Tuning a minibinder against a MarR-type protein

The target is an HTH marR-type domain-containing protein from Microbacterium.

Target sequence: MSTSSVPPPGDQVYAGLQRTDLRRSMSRFVDWATDIRLRRQIMKDCSFPSDNLIEFLVVNHLAFNGPMRPVDLANALSQSKTNISKVLKRVEEIGLIDRRSTDDDGRGVLVVLTAHGAQVGARIVARVGHDIDSVFELWDEEDVETLQRLMARLVSDLDAASIVRGRIAR

Starting minibinder: MSEEELERHVREARRELRKAFEDHKRHDGDPGITEEELEQIIEESIAFFRAKVVKEGKDPLTGFQLALVFFVARVMEEAEAKQ

A model of the two together, with the target as the first chain:
């Protein structure tokens, strides 16, 4: 018995059809979340102190997620180690981040926001929050809470599966 | 984490939030919030810090950095409400 590049078995076709709407919705959400025009508009609305998108994304990630190692930022932003090092130097030079050594096990350096970086980060969080609140304005509160719970479960399951980052970045 | 260790981190976080506020005043000007409002926002930020560390299991540095962003957002919100 051979698998063929001619038409797939009927079961594979049916599985694909069953998940088309979910996959399409996830794809559209990712498109929205990563839209460069939206990101640049947020940068302008926040008066971000540079016009470099990757510098903005560093501050954005730290504001939402807390301290990160440089390697984790590189992975999260799909940047080389060399490029993330250059970006972090620039963000540090403009006063938005600092470096902290870990005291407990010598894991190296964490990138943290300075007080000024937290001010910029808070503007980003508020601006993004405005868009999100707008989207849910006419939703029933119960539906928003359900979505939040299901999204948290999805993110947790994706992290556990280590599909892209967790197992590889380990 | 022991309760004693948590309270040490809380005391440090409280001190660092107040320092961040004073640094902001020196560099960016007085946001116009009262000491009473500042104390309320600090206590909200500490409650947020505790929730991140205790309920969500974040390490204290992560909990504090998220609390600092929360703190700054609350100060800005309060200052804007006065205009």
């Amino acid at each position: 018995m051979s698998t063929s590049s001619v038409p797939p078995p009927g079961d594979q076709v049916y599985a694909g059809l069953q998940r088309t709407d979910l996959r399409r919705s996830m794809s559209r959400f990712v498109d929205w979340a990563t839209d460069i025009r939206l990101r640049r508009q947020i940068m302008k609305d926040c008066s971000f102190p540079s016009d470099n998108l990757i510098e903005f994304l560093v501050v954005n990630h730290l504001a939402f997620n807390g301290p990160m190692r440089p390697v984790d930022l590189a992975n999260a932003l799909s940047q080389s180690k060399t490029n993330i090092s250059k970006v972090l130097k620039r963000v540090e030079e403009i006063g938005l981040i600092d470096r902290r050594s870990t005291d407990d096990d010598g894991r190296g350096v964490l990138v943290v926001l300075t007080a000024h970086g937290a001010q910029v980060g808070a503007r980003i969080v508020a601006r993004v929050g405005h868009d999100i609140d707008s989207v849910f304005e006419l939703w029933d509160e119960e539906d928003v809470e359900t979505l939040q719970r299901l999204m948290a479960r999805l993110v947790s399951d994706l992290d556990a599966a280590s599909i892209v980052r967790g197992r590889i970045a380990r | 984490m022991s309760e004693e260790e948590l309270e040490r981190h809380v005391r440090e976080a409280r001190r660092e939030l107040r320092k961040a506020f004073e640094d902001h005043k020196r560099h960016d000007g007085d946001p116009g919030i009262t000491e009473e409002e500042l104390e309320q926002i600090i206590e909200e930020s500490i409650a947020f810090f505790r929730a991140k560390v205790v309920k969500e299991g974040k390490d204290p540095l992560t909990g504090f950095q998220l609390a600092l962003v929360f703190f700054v957002a609350r100060v800005m919100e309060e200052a804007e409400a006065k205009q």

The structures and binding outcomes described here are all computer predictions, and none has been measured.

What happens if D28E lengthens an acidic side chain on the binder's first helix? The design is predicted to bind about as well as before. Aspartate and glutamate alike only graze the target's Gln119. Elsewhere, binder Gln65 gains a hydrogen bond to the backbone of target Leu62, with no evident benefit. The starting sequence remains the working design, the best so far and the base for the next trial.

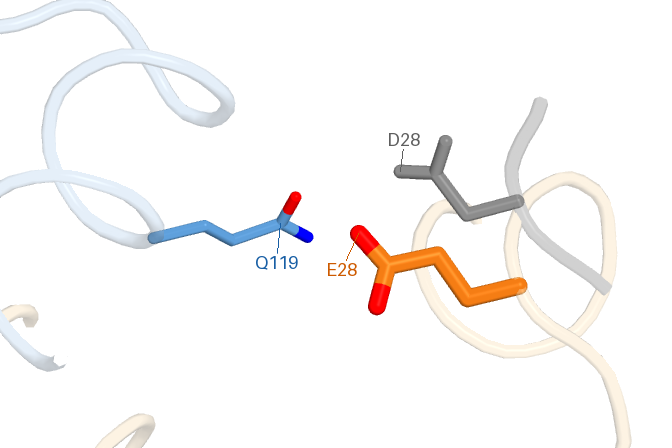
D28E beside target Gln119, with the old side chain in gray, the new one in orange and the target in blue. Only one of the repeated predictions is pictured each time, with dashes for its possible hydrogen bonds; the text follows the consensus of the predictions, so the two can differ.

Does the shape of a side chain matter in L66I, on the binder's third helix? This swap is predicted to bind worse and is dropped. Binder Leu66 rests against the target's Asn65 and Gly66, where a helix gives way to a loop, while isoleucine hardly reaches them. The two side chains are equal in size, but isoleucine branches closer to the backbone, which may put its bulk in a less useful place.

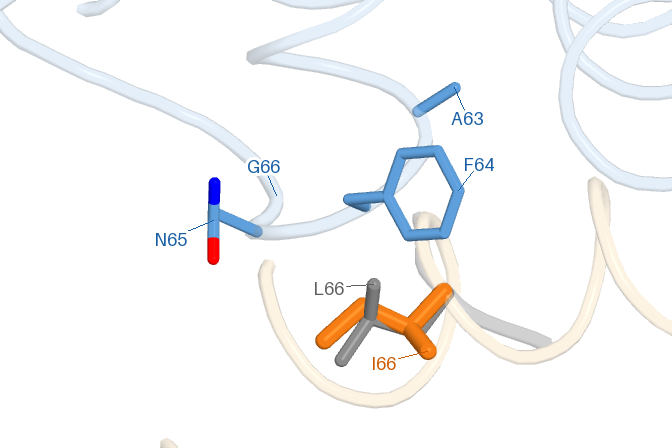
L66I with target Ala63, Phe64, Asn65 and Gly66.

What about V72A, which trims a side chain farther along the third helix? The result is predicted to bind far better, and it becomes the working design. Valine contacted Ala118, Gln119 and Ala122 on a target helix, and alanine keeps only Gln119. In exchange, binder Asp23 meets target Ala115, and binder Gln65 gains the hydrogen bond to the backbone of target Leu62. That bond also appeared with D28E, so it is unlikely to explain the gain alone. More plausibly, valine was propping the proteins apart, and a lone methyl group lets them settle together.

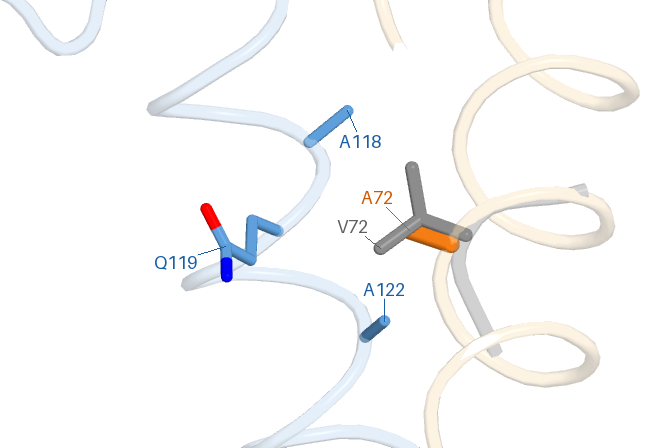
V72A with target Ala118, Gln119 and Ala122.

How does the third helix take T62D/Q65M? It gives a design that is predicted to bind worse, so neither swap stays. Binder Asp62 touches target Pro67 as threonine did, but brings a charge to that nonpolar ring. Met65 still contacts the target's Pro67 and Val112, yet cannot make glutamine's hydrogen bonds to the backbone of target Leu62 and Leu113. Binder Asp59 also ends up near target Asp105, a like charge. Any of these could contribute, and this trial cannot separate them.

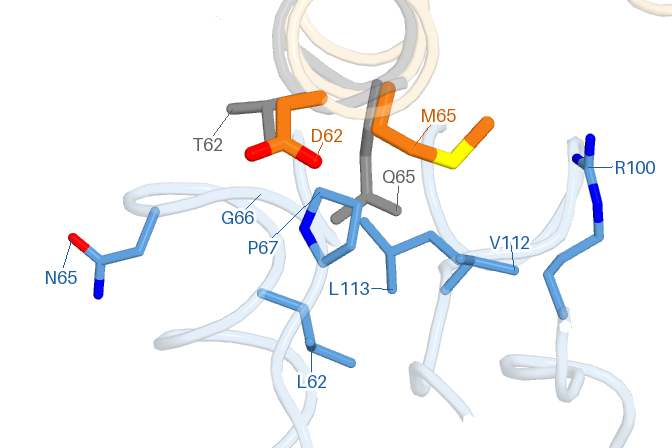
T62D/Q65M with target residues including Leu62, Pro67, Val112 and Leu113.

What does A72I do, putting a larger hydrophobic group on the third helix? It is predicted to bind worse, and alanine stays. Isoleucine touches the target's Ala118, Gln119 and Ala122, just as valine did. Binder Leu66 and Val69 gain contacts with target Gly66 and Val125 respectively, while binder Gln65 loses target Val112. Touching more of the target need not mean fitting it better, and the result supports the idea that bulk here acts as a wedge.

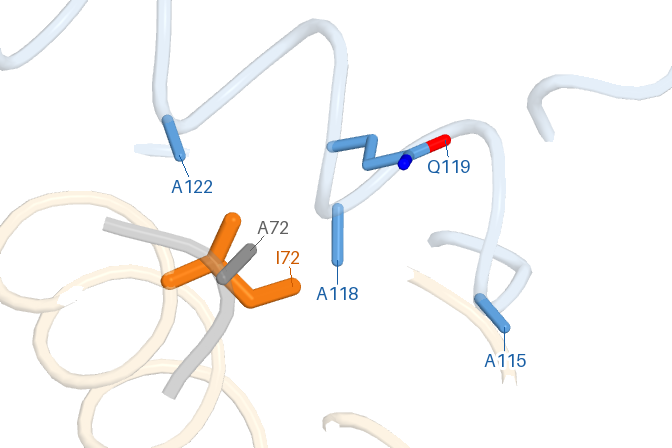
A72I with target Ala115, Ala118, Gln119 and Ala122.

What if both the first and third helices change, with D23G/L68R? The pair is predicted to bind worse and is set aside. Gly23 gives up aspartate's contact with target Ala115. Arg68 keeps leucine's contact with target Ala118 and extends to Ala115. Glycine tends to loosen a helix, and alanines offer nothing to balance arginine's charge, so either swap could be responsible.

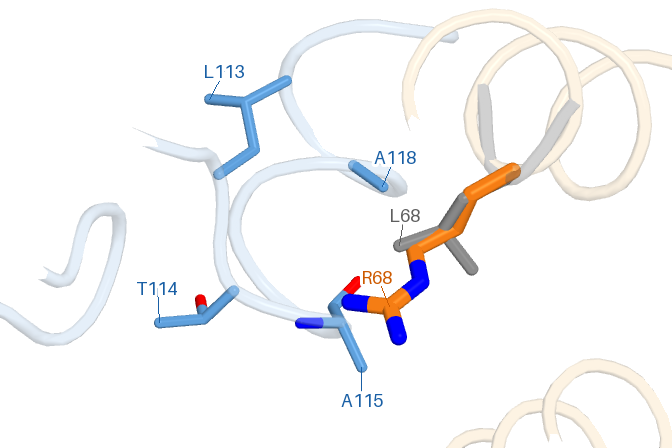
L68R with target Leu113, Thr114, Ala115 and Ala118.

How do neighboring swaps on the first helix, D23T/H24F, fare? Together they are predicted to bind better, and both enter the working design. Thr23 keeps the contact with target Ala115 and adds His116. Binder His24 lay against target Gln119 and hydrogen bonded to it, whereas Phe24 covers both Ala115 and Gln119 and bonds to Gln119 through its backbone. Less polar side chains may suit the surface around the target's Ala115, though the credit belongs to the pair.

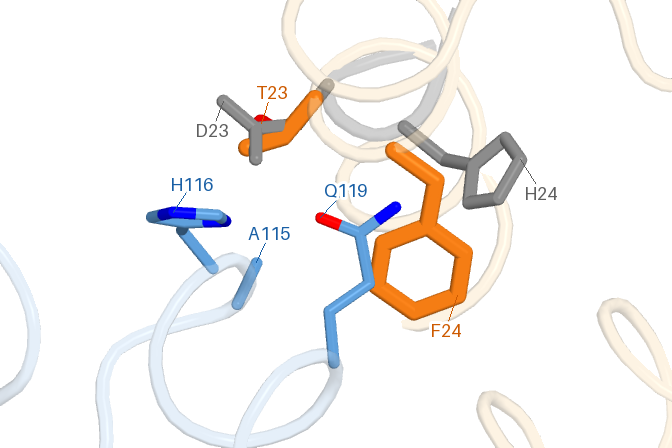
D23T/H24F with target Ala115, His116 and Gln119.

What comes of T23E/Q65S, adding a charge on the first helix and shortening a side chain on the third? Predicted binding is essentially unchanged, and the working design stands. Glu23 holds on to target Ala115 but loses His116. Ser65 touches only target Pro67, giving up glutamine's other contacts and its hydrogen bonds to the target backbone. The contacts do not explain why so much can go at so little cost.

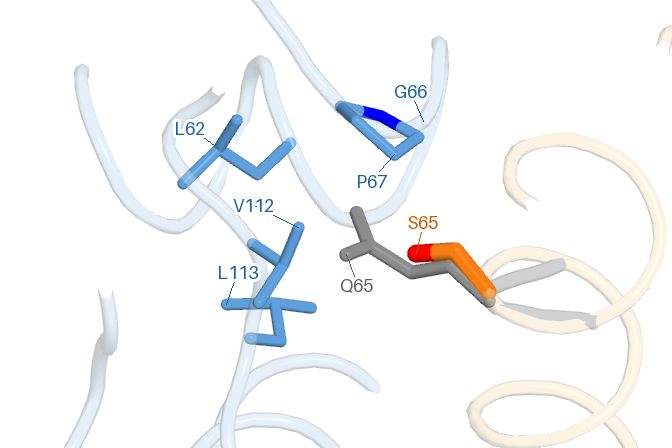
Q65S with target Leu62, Gly66, Pro67, Val112 and Leu113.

What if F24V replaces the aromatic ring on the first helix with a small branched group? The valine version is predicted to bind worse, so Phe24 is kept. Valine still meets target Gln119, but the contact with Ala115 and the backbone hydrogen bond to Gln119 both disappear. It is probably too short to span the same surface, and it is also less comfortable in a helix.

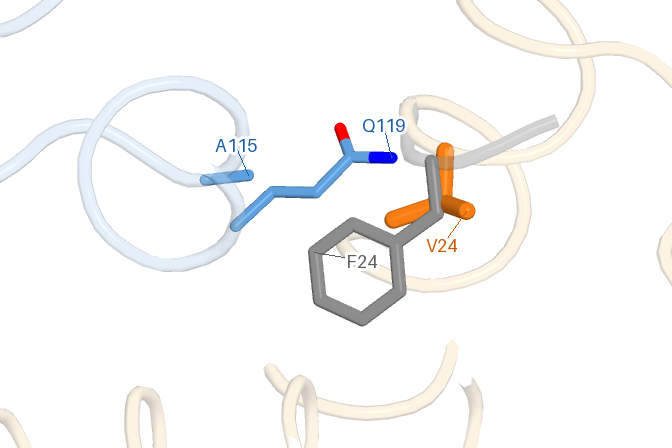
F24V with target Ala115 and Gln119.

How does Q65M/L66H play out on the third helix? The design is predicted to bind no better and no worse, and it is not adopted. Met65 loses the hydrogen bonds but lies along the target's Leu62, Gly66, Pro67, Val112 and Leu113. His66 contacts target Asn65, which leucine only skims in the working design, while binder Val69 loses target Ala63. Nonpolar contact may stand in for glutamine's bonds, or, as the serine trial suggests, those bonds may matter less than they seem to.

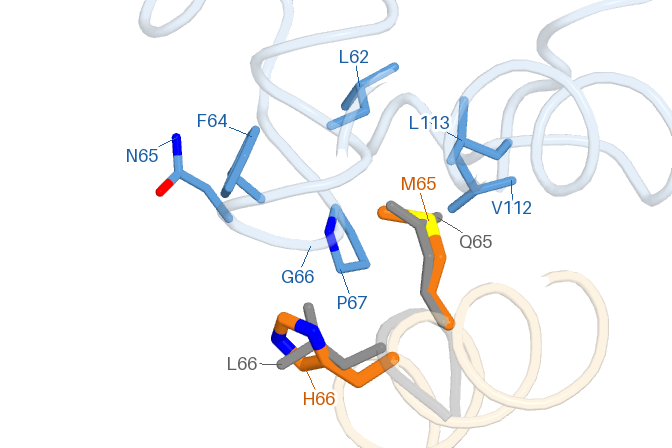
Q65M/L66H with target residues including Leu62, Asn65, Pro67 and Val112.

And the same methionine with a different third-helix partner, Q65M/A72F? This combination is predicted to bind far worse and is discarded. Met65 makes the same contacts as in the previous trial, which points suspicion at Phe72. Where alanine only brushed the target helix, the ring presses against Ala115, Ala118 and Gln119. Binder Thr23 and Phe24 both lose target Ala115, and Phe24 loses its backbone bond to target Gln119. The ring seems to crowd the binder's first helix out of position.

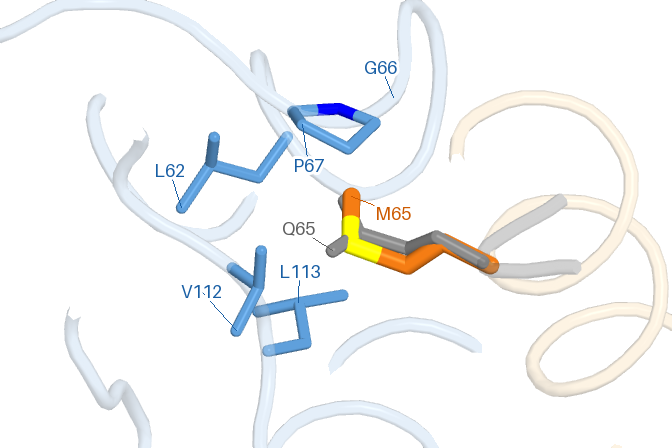
Q65M with target Leu62, Gly66, Pro67, Val112 and Leu113.

What does a ring do one turn earlier on that helix, in L68F? Binding is predicted to be worse, and leucine is retained. Binder Leu68 contacts target Ala118, while phenylalanine spreads onto Thr114 and Ala115 as well. Binder Ala72 also gains a contact with target Ala118. No contact is lost, so the cause is unclear, although the ring may intrude where the binder's first helix already sits.

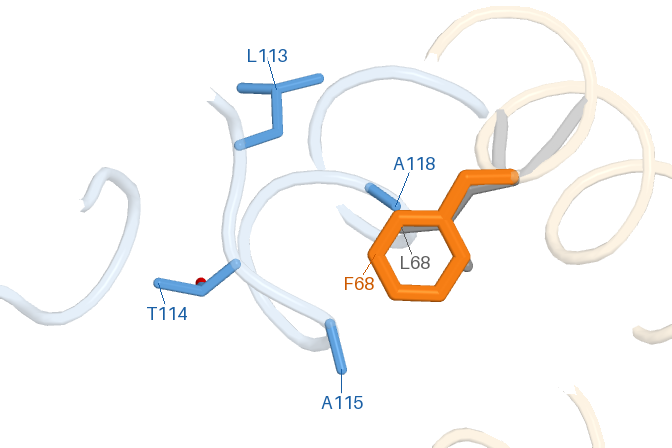
L68F with target Leu113, Thr114, Ala115 and Ala118.

How about a polar side chain at the same spot, L68Q? This too is predicted to bind worse, leaving the working design as it is. Glutamine touches the target's Ala115 and Ala118. Binder His27 gains a hydrogen bond to target His116, but binder Phe24 loses its contact with Ala115 and its backbone bond to Gln119. Arginine, phenylalanine and glutamine at position 68 all stray onto target Ala115, which suggests that leucine suits the site by covering Ala118 without getting in its neighbors' way.

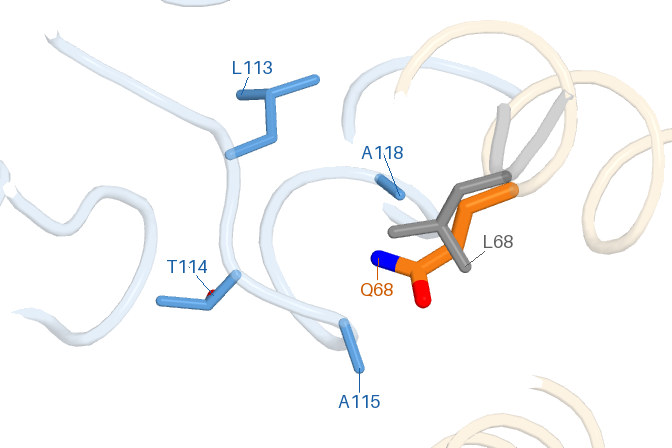
L68Q with target Leu113, Thr114, Ala115 and Ala118.

Do the conservative third-helix swaps L61I/L66M make a difference? The design is predicted to bind about the same, so both leucines stay. Binder position 61 moves from the target's Pro67 and Val112 to Leu110, on a strand, and Met66 only grazes target Asn65. Binder Asp28 gains a salt bridge with target Arg123, while binder Val69 loses target Ala63. The gains and losses may simply cancel.

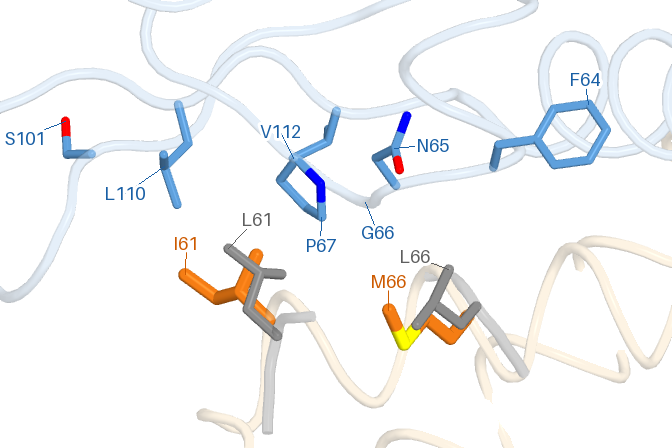
L61I/L66M with target residues including Asn65, Pro67, Leu110 and Val112.

What happens when L66F/M76E adds a ring and a charge to the third helix? Predicted binding holds level, and neither swap is carried forward. Phe66 settles against the target's Phe64, Asn65 and Gly66, which leucine only skimmed. Glu76 turns methionine's contact with target Arg123 into a salt bridge, and binder Asp28 pairs with that arginine too. However, binder Phe24 loses its backbone bond to target Gln119, and binder Gln65 and Val69 lose target Val112 and Ala63 respectively. Salt bridges often gain little because their charges must shed water, which may also apply here.

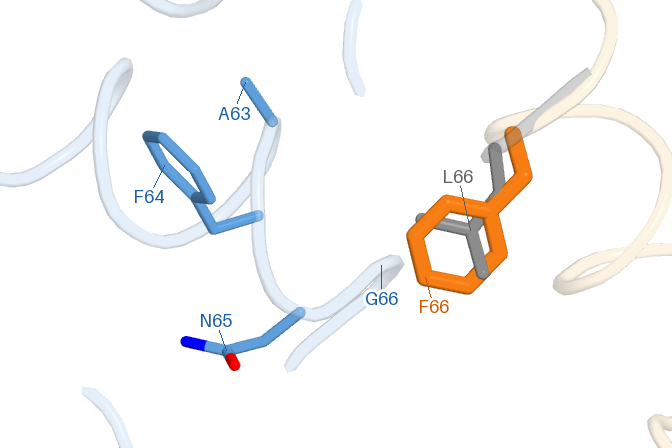
L66F with target Ala63, Phe64, Asn65 and Gly66.

What if that glutamate comes with a first-helix swap, as F24L/M76E? This design is predicted to bind worse and is not kept. Glu76 again pairs with target Arg123, and binder Ala72 gains contacts with target Ala118 and Gln119. Leu24 reaches the target's Ala115 and Gln119 as phenylalanine did, but lacks the backbone hydrogen bond. The previous trial carried Glu76 and lost that bond without a net penalty, so the missing ring is the likelier cause, in line with F24V.

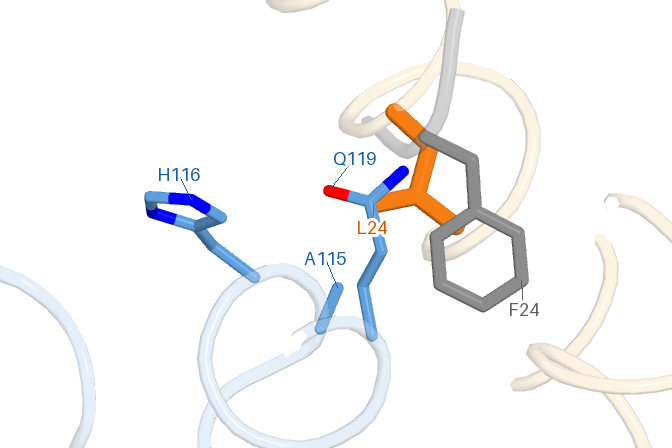
F24L with target Ala115, His116 and Gln119.

The best design overall carries D23T/H24F/V72A. It is predicted to bind far better than the start, and its interface is modelled with confidence.

Final sequence: MSEEELERHVREARRELRKAFETFKRHDGDPGITEEELEQIIEESIAFFRAKVVKEGKDPLTGFQLALVFFAARVMEEAEAKQ

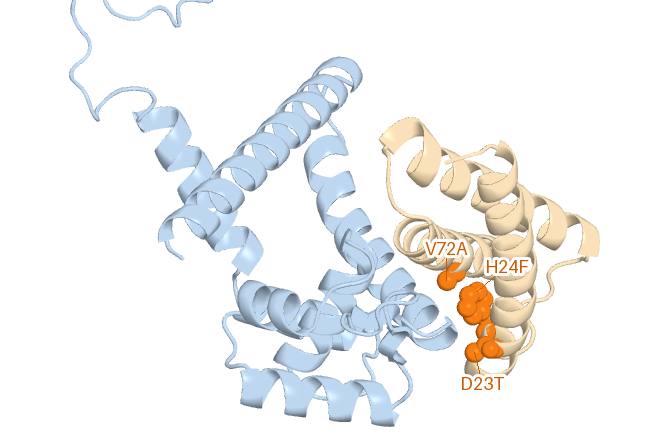
The final complex, with the target in pale blue, the binder in pale orange and the side chains changed by D23T/H24F/V72A as orange spheres.

Against this target, the predictions favor a binder that lies close along the helix running from Ala115 to Arg123. The clearest preference is for a very small side chain at binder position 72, where alanine outdoes valine and isoleucine. On the binder's first helix, they favor threonine at 23 together with phenylalanine at 24, covering the target's Ala115, His116 and Gln119 with support from binder His27 and Asp28. On the third helix, leucine is preferred at 68, beside the small hydrophobic Val69, which meets the target's Ala63, Ala118 and Ala122 and was never varied.

The rest of the interface looks more forgiving. Binder Leu61, Thr62 and Gln65 gather around target Pro67, and binder Met76 meets target Arg123. Positions 61, 65, 66 and 76 each accept other side chains in some paired swaps, with no predicted gain. The predictions argue against bulk at 72, smaller aliphatic residues at 24, aromatic or polar replacements at 68 and isoleucine at 66, and more tentatively against aspartate at 62 and glycine at 23. They reward a close fit to the target's alanine-rich helix more than extra contacts or salt bridges.